# Nanobody variants against a Pseudomonas colicin immunity protein

Target, colicin immunity protein from Pseudomonas: MEVIVTLLDHFIDGRDTSIEAANRLEVLIDNAYPDDNFLQATVEVLACYRPEGGDFIFDVNQVRNRLVETRIYLMKVASL

Starting nanobody, numbered sequentially along the chain: EVQLVESGGGLVQPGGSLRLSCAASGFTISDYRMSWVRQAPGKGLEWIGRIKDDGNIVQNPSLKSLVTISRDNSKNTLYLQMNSLRAEDTATYYCARILFAEYRGGPDGFAYWGQGTTVTVSS

The two are predicted to dock like this:
């Protein structure tokens, strides 16, 4: 899905790391891949995101790292 | 008041097994997505898996053969069965109720976390 890829790339590049972007990615991925174990793990990480982090919350760097792996994974499963 | 209390951690030998419990109070556990997360000393959080209100379970594929998530609604308790434990599984294990964006109210939902239960895998 191109919207998912666009939002992933913007988050990874630091262009949009807002909670709103993370929430949109969460919903889009959860709806598109409800049975994919890898992508559901990404959904859970996105749901626990705050840019500044905190106890029991993923910060921007932890989420970016997950989203890099997610971007690579999506290229493989959506491959042409 | 929402509370999550993890228990069942301890010292275990490599190859051993443990069952962790997460006793919930202040809400009905079957109404929410419930997650297990762990944090090894000095490392970031690692998601283990979740169970949805409809009973659907999704687990981290890197841990698929290690863990089984289950729920007993009559006891309002979430479980994590861990098998074939390795030293790298040494961590504090947390259960969480995560308010996902789909539950309205936008981005401000709270995640409720327990205090954690520590698992040490060592010979």
């Amino acid at each position: 899905m191109e919207v998912i890829v666009t939002l992933l790339d913007h988050f990874i590049d630091g262009r949009d790391t807002s909670i709103e972007a993370a929430n949109r990615l969460e919903v889009l991925i959860d709806n598109a891949y409800p049975d994919d174990n890898f992508l559901q793990a990404t959904v859970e990480v996105l749901a626990c995101y705050r840019p500044e982090g905190g106890d029991f919350i993923f910060d921007v760097n932890q989420v970016r790292n997950r989203l890099v792996e997610t971007r690579i994974y999506l290229m493989k499963v959506a491959s042409l | 008041e929402v509370q999550l209390v993890e228990s069942g951690g301890g010292l275990v030998q490599p190859g051993g097994s443990l069952r962790l419990s997460c006793a919930a109070s202040g809400f009905t556990i079957s109404d929410y997505r419930m997650s297990w997360v762990r944090q090894a000393p000095g490392k970031g959080l690692e998601w283990i898996g979740r169970i949805k209100d409809d009973g659907n379970i999704v687990q981290n594929p890197s841990l698929k053969s290690l863990v089984t998530i289950s729920r007993d609604n009559s006891k309002n308790t979430l479980y994590l069965q861990m098998n074939s434990l390795r030293a790298e599984d040494t961590a504090t294990y947390y259960c969480a109720r995560i308010l996902f964006a789909e539950y309205r109210g936008g981005p401000d939902g709270f995640a409720y976390w327990g205090q954690g239960t520590t698992v040490t895998v060592s010979s």

Every structure and every effect on binding described here is computed rather than measured.

## Positions across the three CDRs

The first mutant carries S35→T in the binder's CDR1, and its predicted affinity is essentially unaltered. Neither it nor the starting design settles into a reliable pose, so the extra methyl group cannot be judged from contacts. The starting design remains the parent, the best design so far, on which the next mutant is built.

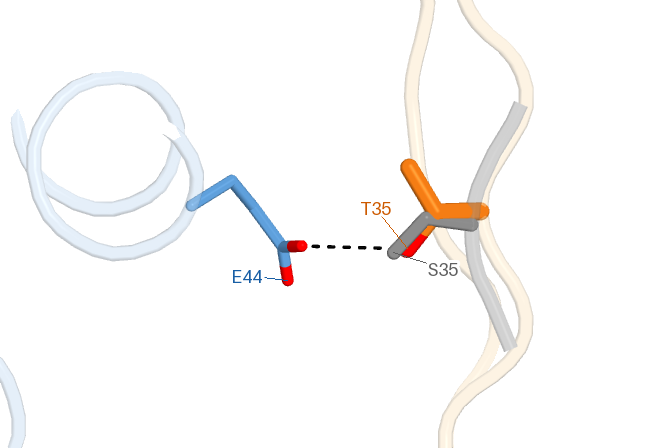
The S35→T swap near target E44, with the old side chain gray, the new one orange and target residues blue. Only one of the repeated predictions is pictured each time, with dashes for its possible hydrogen bonds; the text counts only contacts that most of the models share.

The mutant combining V58→S in CDR2 with A111→N in CDR3 is predicted to perform better than the parent, and replaces it. A credible pose now emerges: binder S58 hydrogen-bonds to target N37 and rests against Q40, while binder N111 grazes target A47 and C48. Serine offers a hydroxyl that valine lacks, but either swap could account for the gain.

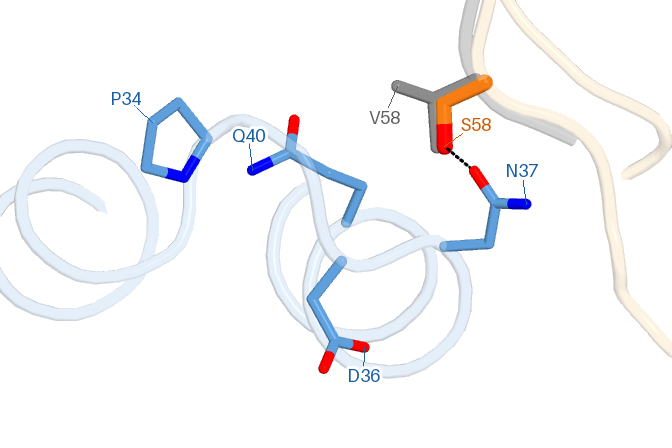
The V58→S swap with target P34, D36, N37 and Q40.

## CDR2 and the target surface from N37 to E44

The swap S58→N raises predicted affinity and is carried forward. Like serine, asparagine bonds to target N37 and lies against Q40. The differences appear elsewhere: binder R50 gains a hydrogen bond to the target's Q40 backbone, and binder I98 and F100 settle against target E44 and V27, respectively. The longer side chain may keep its partner while letting the nanobody seat more favorably.

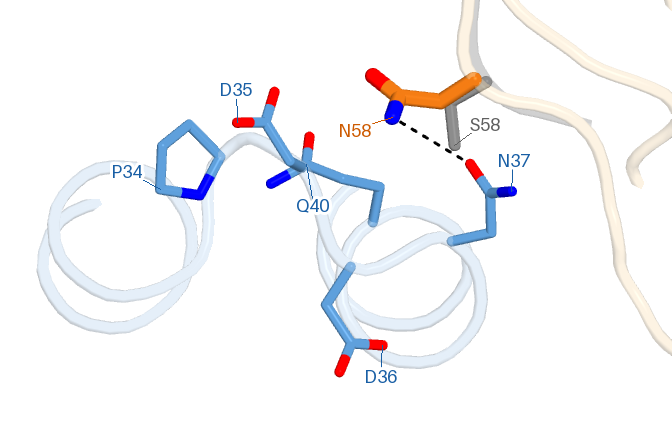
The S58→N swap with target P34, D35, D36, N37 and Q40.

R50→Y, applied to the binder's CDR2, yields a far looser binder in the model. The parent's arginine forms a salt bridge with target E44 and hydrogen-bonds to both the side chain and backbone of Q40. With tyrosine, no dependable pose remains. A rigid, neutral ring probably cannot replace this flexible, charged donor, and arginine stays.

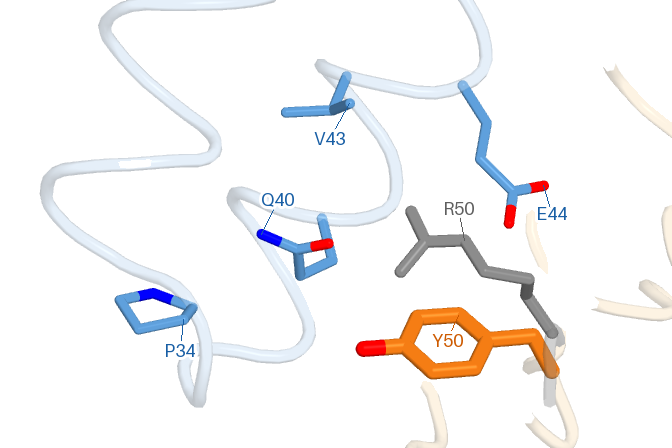
The binder's R50→Y swap with target P34, Q40, V43 and E44.

With R50→L at the same position, computed binding drops. Leucine only brushes target Q40 and E44, having no polar group to offer them. Binder K52 picks up bonds to target D30 and Q40, but binder R33 loses its salt bridge to D30, and binder F100 leaves target V27. The new contacts apparently cannot compensate for the arginine network, and the parent stands.

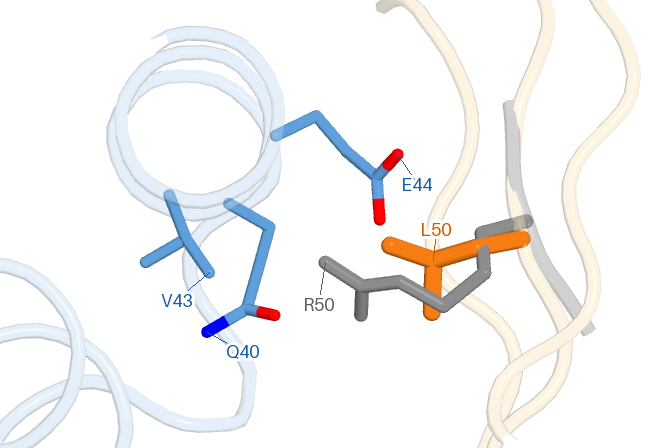
The binder's R50→L swap with target Q40, V43 and E44.

For N58→I together with L99→V in CDR3, predicted affinity is severely compromised. Isoleucine still lies against target N37 and Q40 but loses the hydrogen bond, and binder R50 gives up its links to target E44 and the Q40 backbone. Binder position 99 makes only marginal contact with either side chain. Lost polarity at 58 is a plausible cause, though not an isolated one, and both swaps are discarded.

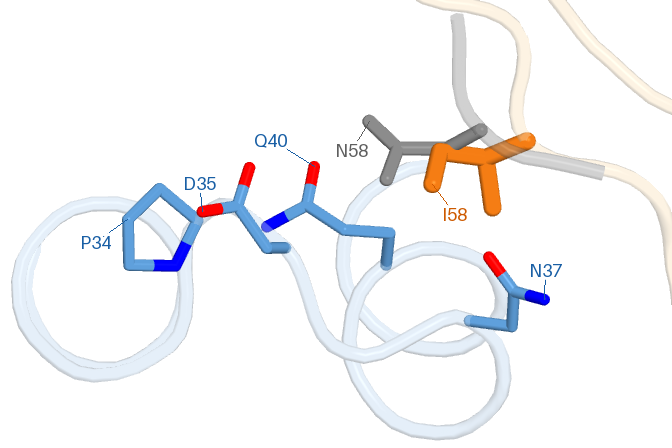
The N58→I swap with target P34, D35, N37 and Q40.

## The binder's basic side chains

The R33→K mutant, in CDR1, is predicted to perform worse against the target than the parent. Arginine forms a salt bridge with target D30, whereas lysine scarcely reaches it, and binder F100 loses its packing against target V27 and D30. Since the charge is conserved, the reach and branched shape of arginine seem to matter. R33 is retained.

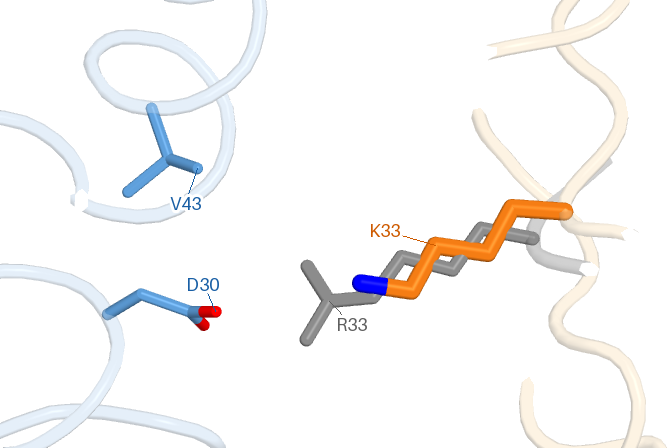
The R33→K swap with target D30 and V43.

Pairing R50→Q with R104→T in CDR3 lowers predicted affinity. Glutamine hydrogen-bonds to target E44 but supplies neither the salt bridge nor the bonds to Q40. Threonine makes no lasting contact where binder R104 engaged target N23, E26 and A47. Binder W47 gains a bond to target E44, while binder P61 lifts off target F38. Each swap removes a positive charge facing an acid, so either may be costly, and neither is kept.

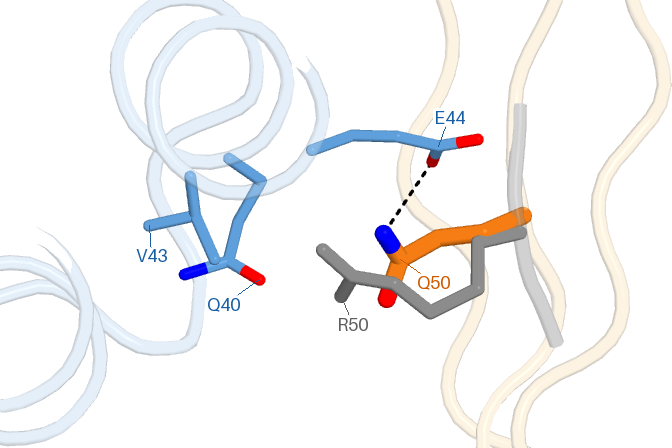
The binder's R50→Q swap with target Q40, V43 and E44.

Introducing K52→F into CDR2 yields a binder expected to be much looser than the parent. Lysine only skims target D30, P34 and Q40, yet phenylalanine leaves the complex without a reliable pose. Such light contacts do not explain so large a loss, although a bulky ring may fit poorly on this largely polar surface. Lysine stays.

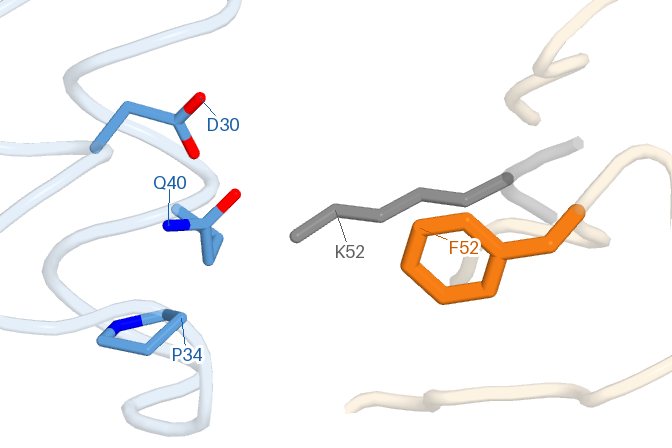
The K52→F swap with target D30, P34 and Q40.

## The ends of CDR2 and CDR3

When N58→V and Q59→Y are tried together, modelled binding drops sharply. In the parent, both positions hydrogen-bond to target N37, with binder Q59 using its backbone, whereas the mutant cannot be placed with confidence. Valine at 58 echoes the poorly defined starting design, but tyrosine may also contribute. The parent is unchanged.

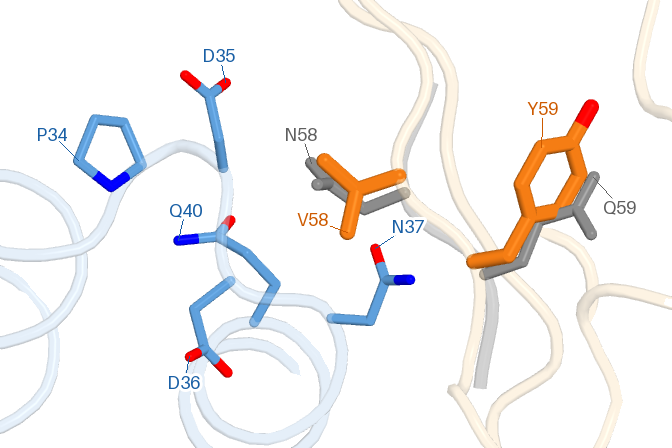
The N58→V and Q59→Y swaps with target P34, D35, D36, N37 and Q40.

Predicted affinity for Q59→N with F110→E is improved, and this mutant becomes the parent. Binder position 59 keeps its backbone bond to target N37. In CDR3, phenylalanine had no persistent contact, whereas glutamate forms a salt bridge with the target's own R50. That charge pair is the likeliest benefit, despite the loss of binder R104's bond to the target's A47 backbone, but the swaps are not tested separately.

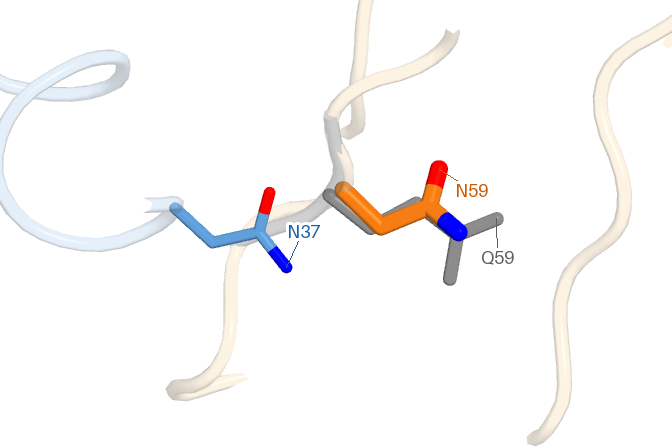
The Q59→N swap with target N37.

Against the target, the N111→D mutant is computed to fare worse than the parent. Asparagine hydrogen-bonds to the backbone of target A47, and aspartate exchanges this for a salt bridge with target R50. Binder I98 and F100 move against A47 as binder R104 withdraws. Aspartate lacks the amide donor, and its charge may add little beside binder E110, so N111 is kept.

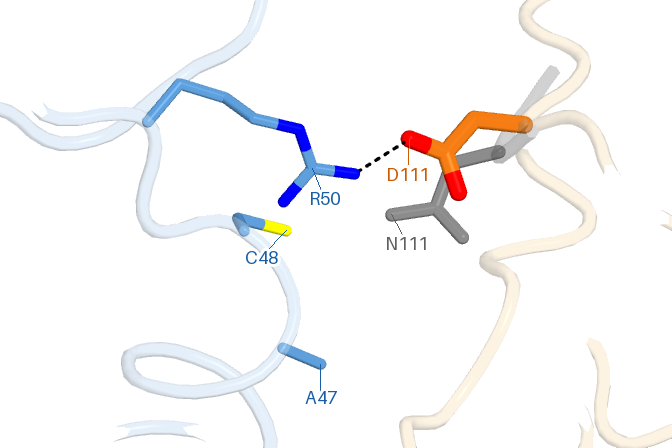
The N111→D swap with target A47, C48 and R50.

## Around the target's E26, D30 and E44

Combining R50→N with K52→T in the binder greatly lowers predicted affinity. In the current parent, these residues form salt bridges with target E44 and D30, respectively. Asparagine still hydrogen-bonds to E44, but threonine has no stable partner. Binder R33 shifts from D30 to E44, and binder N58 loses its bond to target N37. Removing both charges appears to disorganize the interface, and the mutant is set aside.

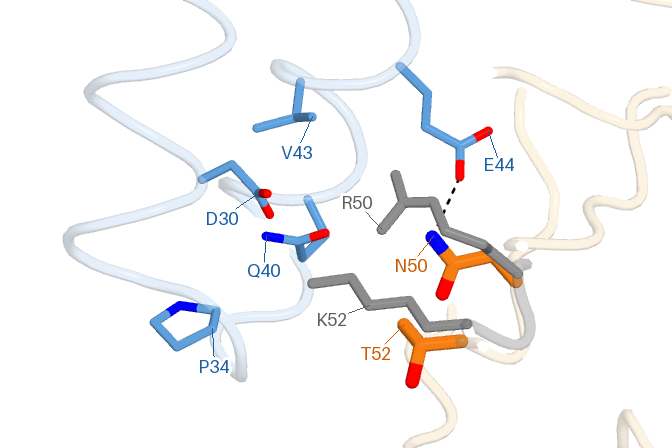
The binder's R50→N and K52→T swaps with target D30, P34, Q40, V43 and E44.

R33→A and R50→N, applied together, yield a looser binder by prediction. Alanine forfeits salt bridges with target E26 and D30, while asparagine reduces the network at binder position 50 to hydrogen bonding with target E44. Binder K52 and N56 gain bonds to target Q40 and D35, but binder N58 again releases target N37. Retaining K52 may soften the loss, although this comparison cannot establish it. Neither swap is kept.

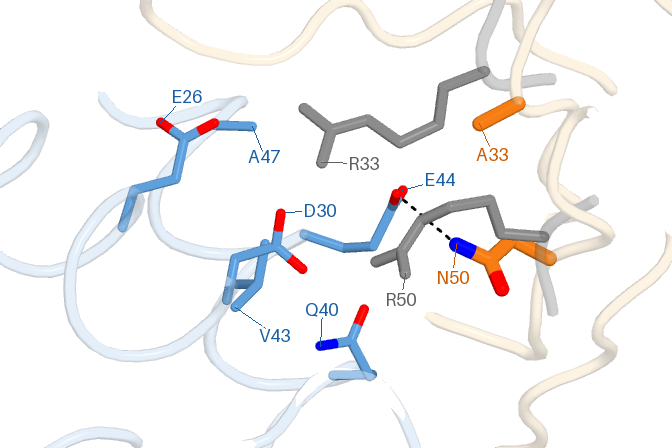
The binder's R33→A and R50→N swaps with target E26, D30, Q40, V43, E44 and A47.

With F100→I in CDR3, modelled binding rises, and the swap is carried forward. In this parent, phenylalanine only brushes target E26 and D30, and isoleucine just grazes E26. The contacts do not explain the gain; a smaller side chain may simply be easier to accommodate beside these acids.

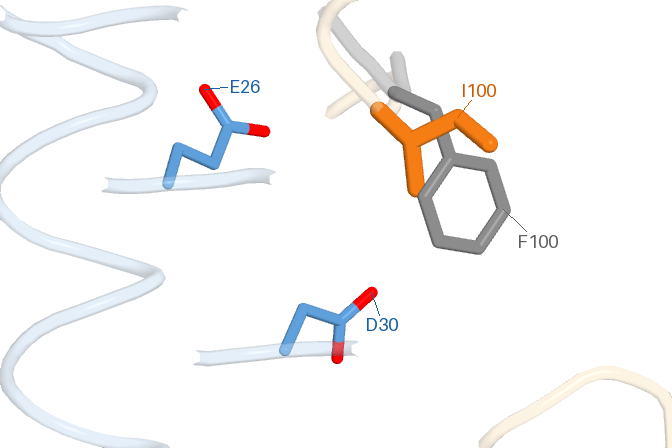
The F100→I swap with target E26 and D30.

For R33→Y with E102→D in CDR3, predicted affinity is heavily compromised. Tyrosine replaces the salt bridge to target D30 with a hydrogen bond, and the shorter aspartate nearly loses glutamate's packing against target V27. Binder K52 gains bonds to target D30 and Q40 without rescuing the mutant. Lost charge and lost reach may both contribute, and the parent stands.

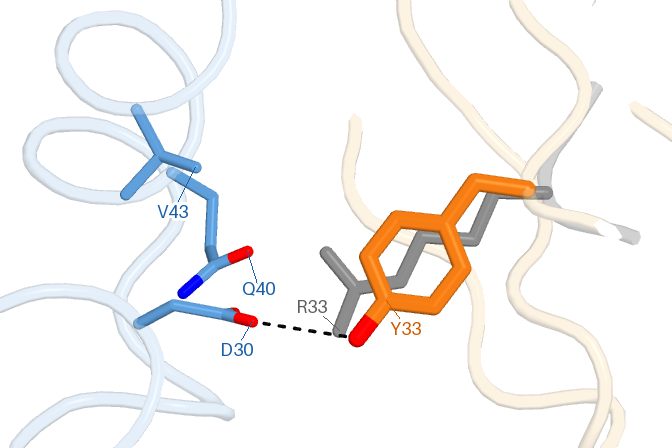
The R33→Y swap with target D30, Q40 and V43.

## The interface as a whole

The best design differs from the start by V58→N, Q59→N, F100→I, F110→E and A111→N. It is predicted to bind far better, with a confidently modelled interface.

Its sequence is: EVQLVESGGGLVQPGGSLRLSCAASGFTISDYRMSWVRQAPGKGLEWIGRIKDDGNINNNPSLKSLVTISRDNSKNTLYLQMNSLRAEDTATYYCARILIAEYRGGPDGENYWGQGTTVTVSS

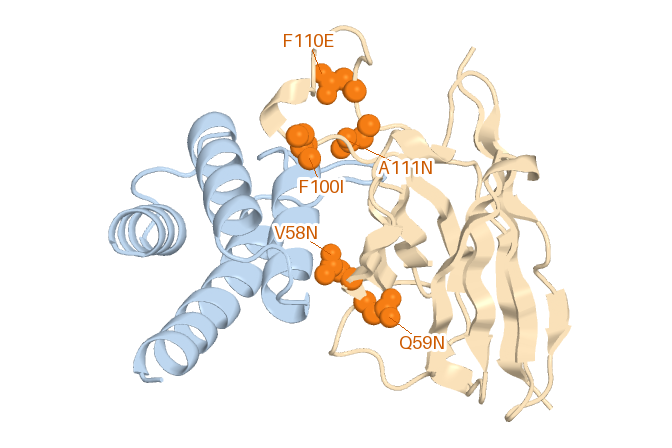
The final complex, with the target pale blue, the binder pale orange and side chains that differ from the start as orange spheres.

The predictions favor a binder that meets the target's acidic helices with arginines: R33 facing target D30, R50 facing Q40 and E44, and R104 facing N23 and E26. Single swaps support the first two, whereas R104 is changed only in combination. They also favor asparagine at binder position 58, bonded to target N37, and at 111, bonded to the target's A47 backbone. Isoleucine is preferred to phenylalanine at binder position 100. Binder N59 and E110 are favored as a pair, although the E110 salt bridge is not among the final model's contacts.

Nonpolar binder residues, none of them varied here, surround this polar network. W47 lies against target Q40, A41 and E44, P61 against target N37 and F38, and I98 against target E44 and C48, while the framework's L45, Y94 and W113 gather around target F56.

The predictions disfavor neutral replacements for binder R50, lysine at 33, phenylalanine at 52, aspartate at 111 and, less certainly, branched hydrophobic residues at 58. Complementary charge alone does not appear sufficient: the side chain also needs the reach and hydrogen-bonding groups that suit its partner.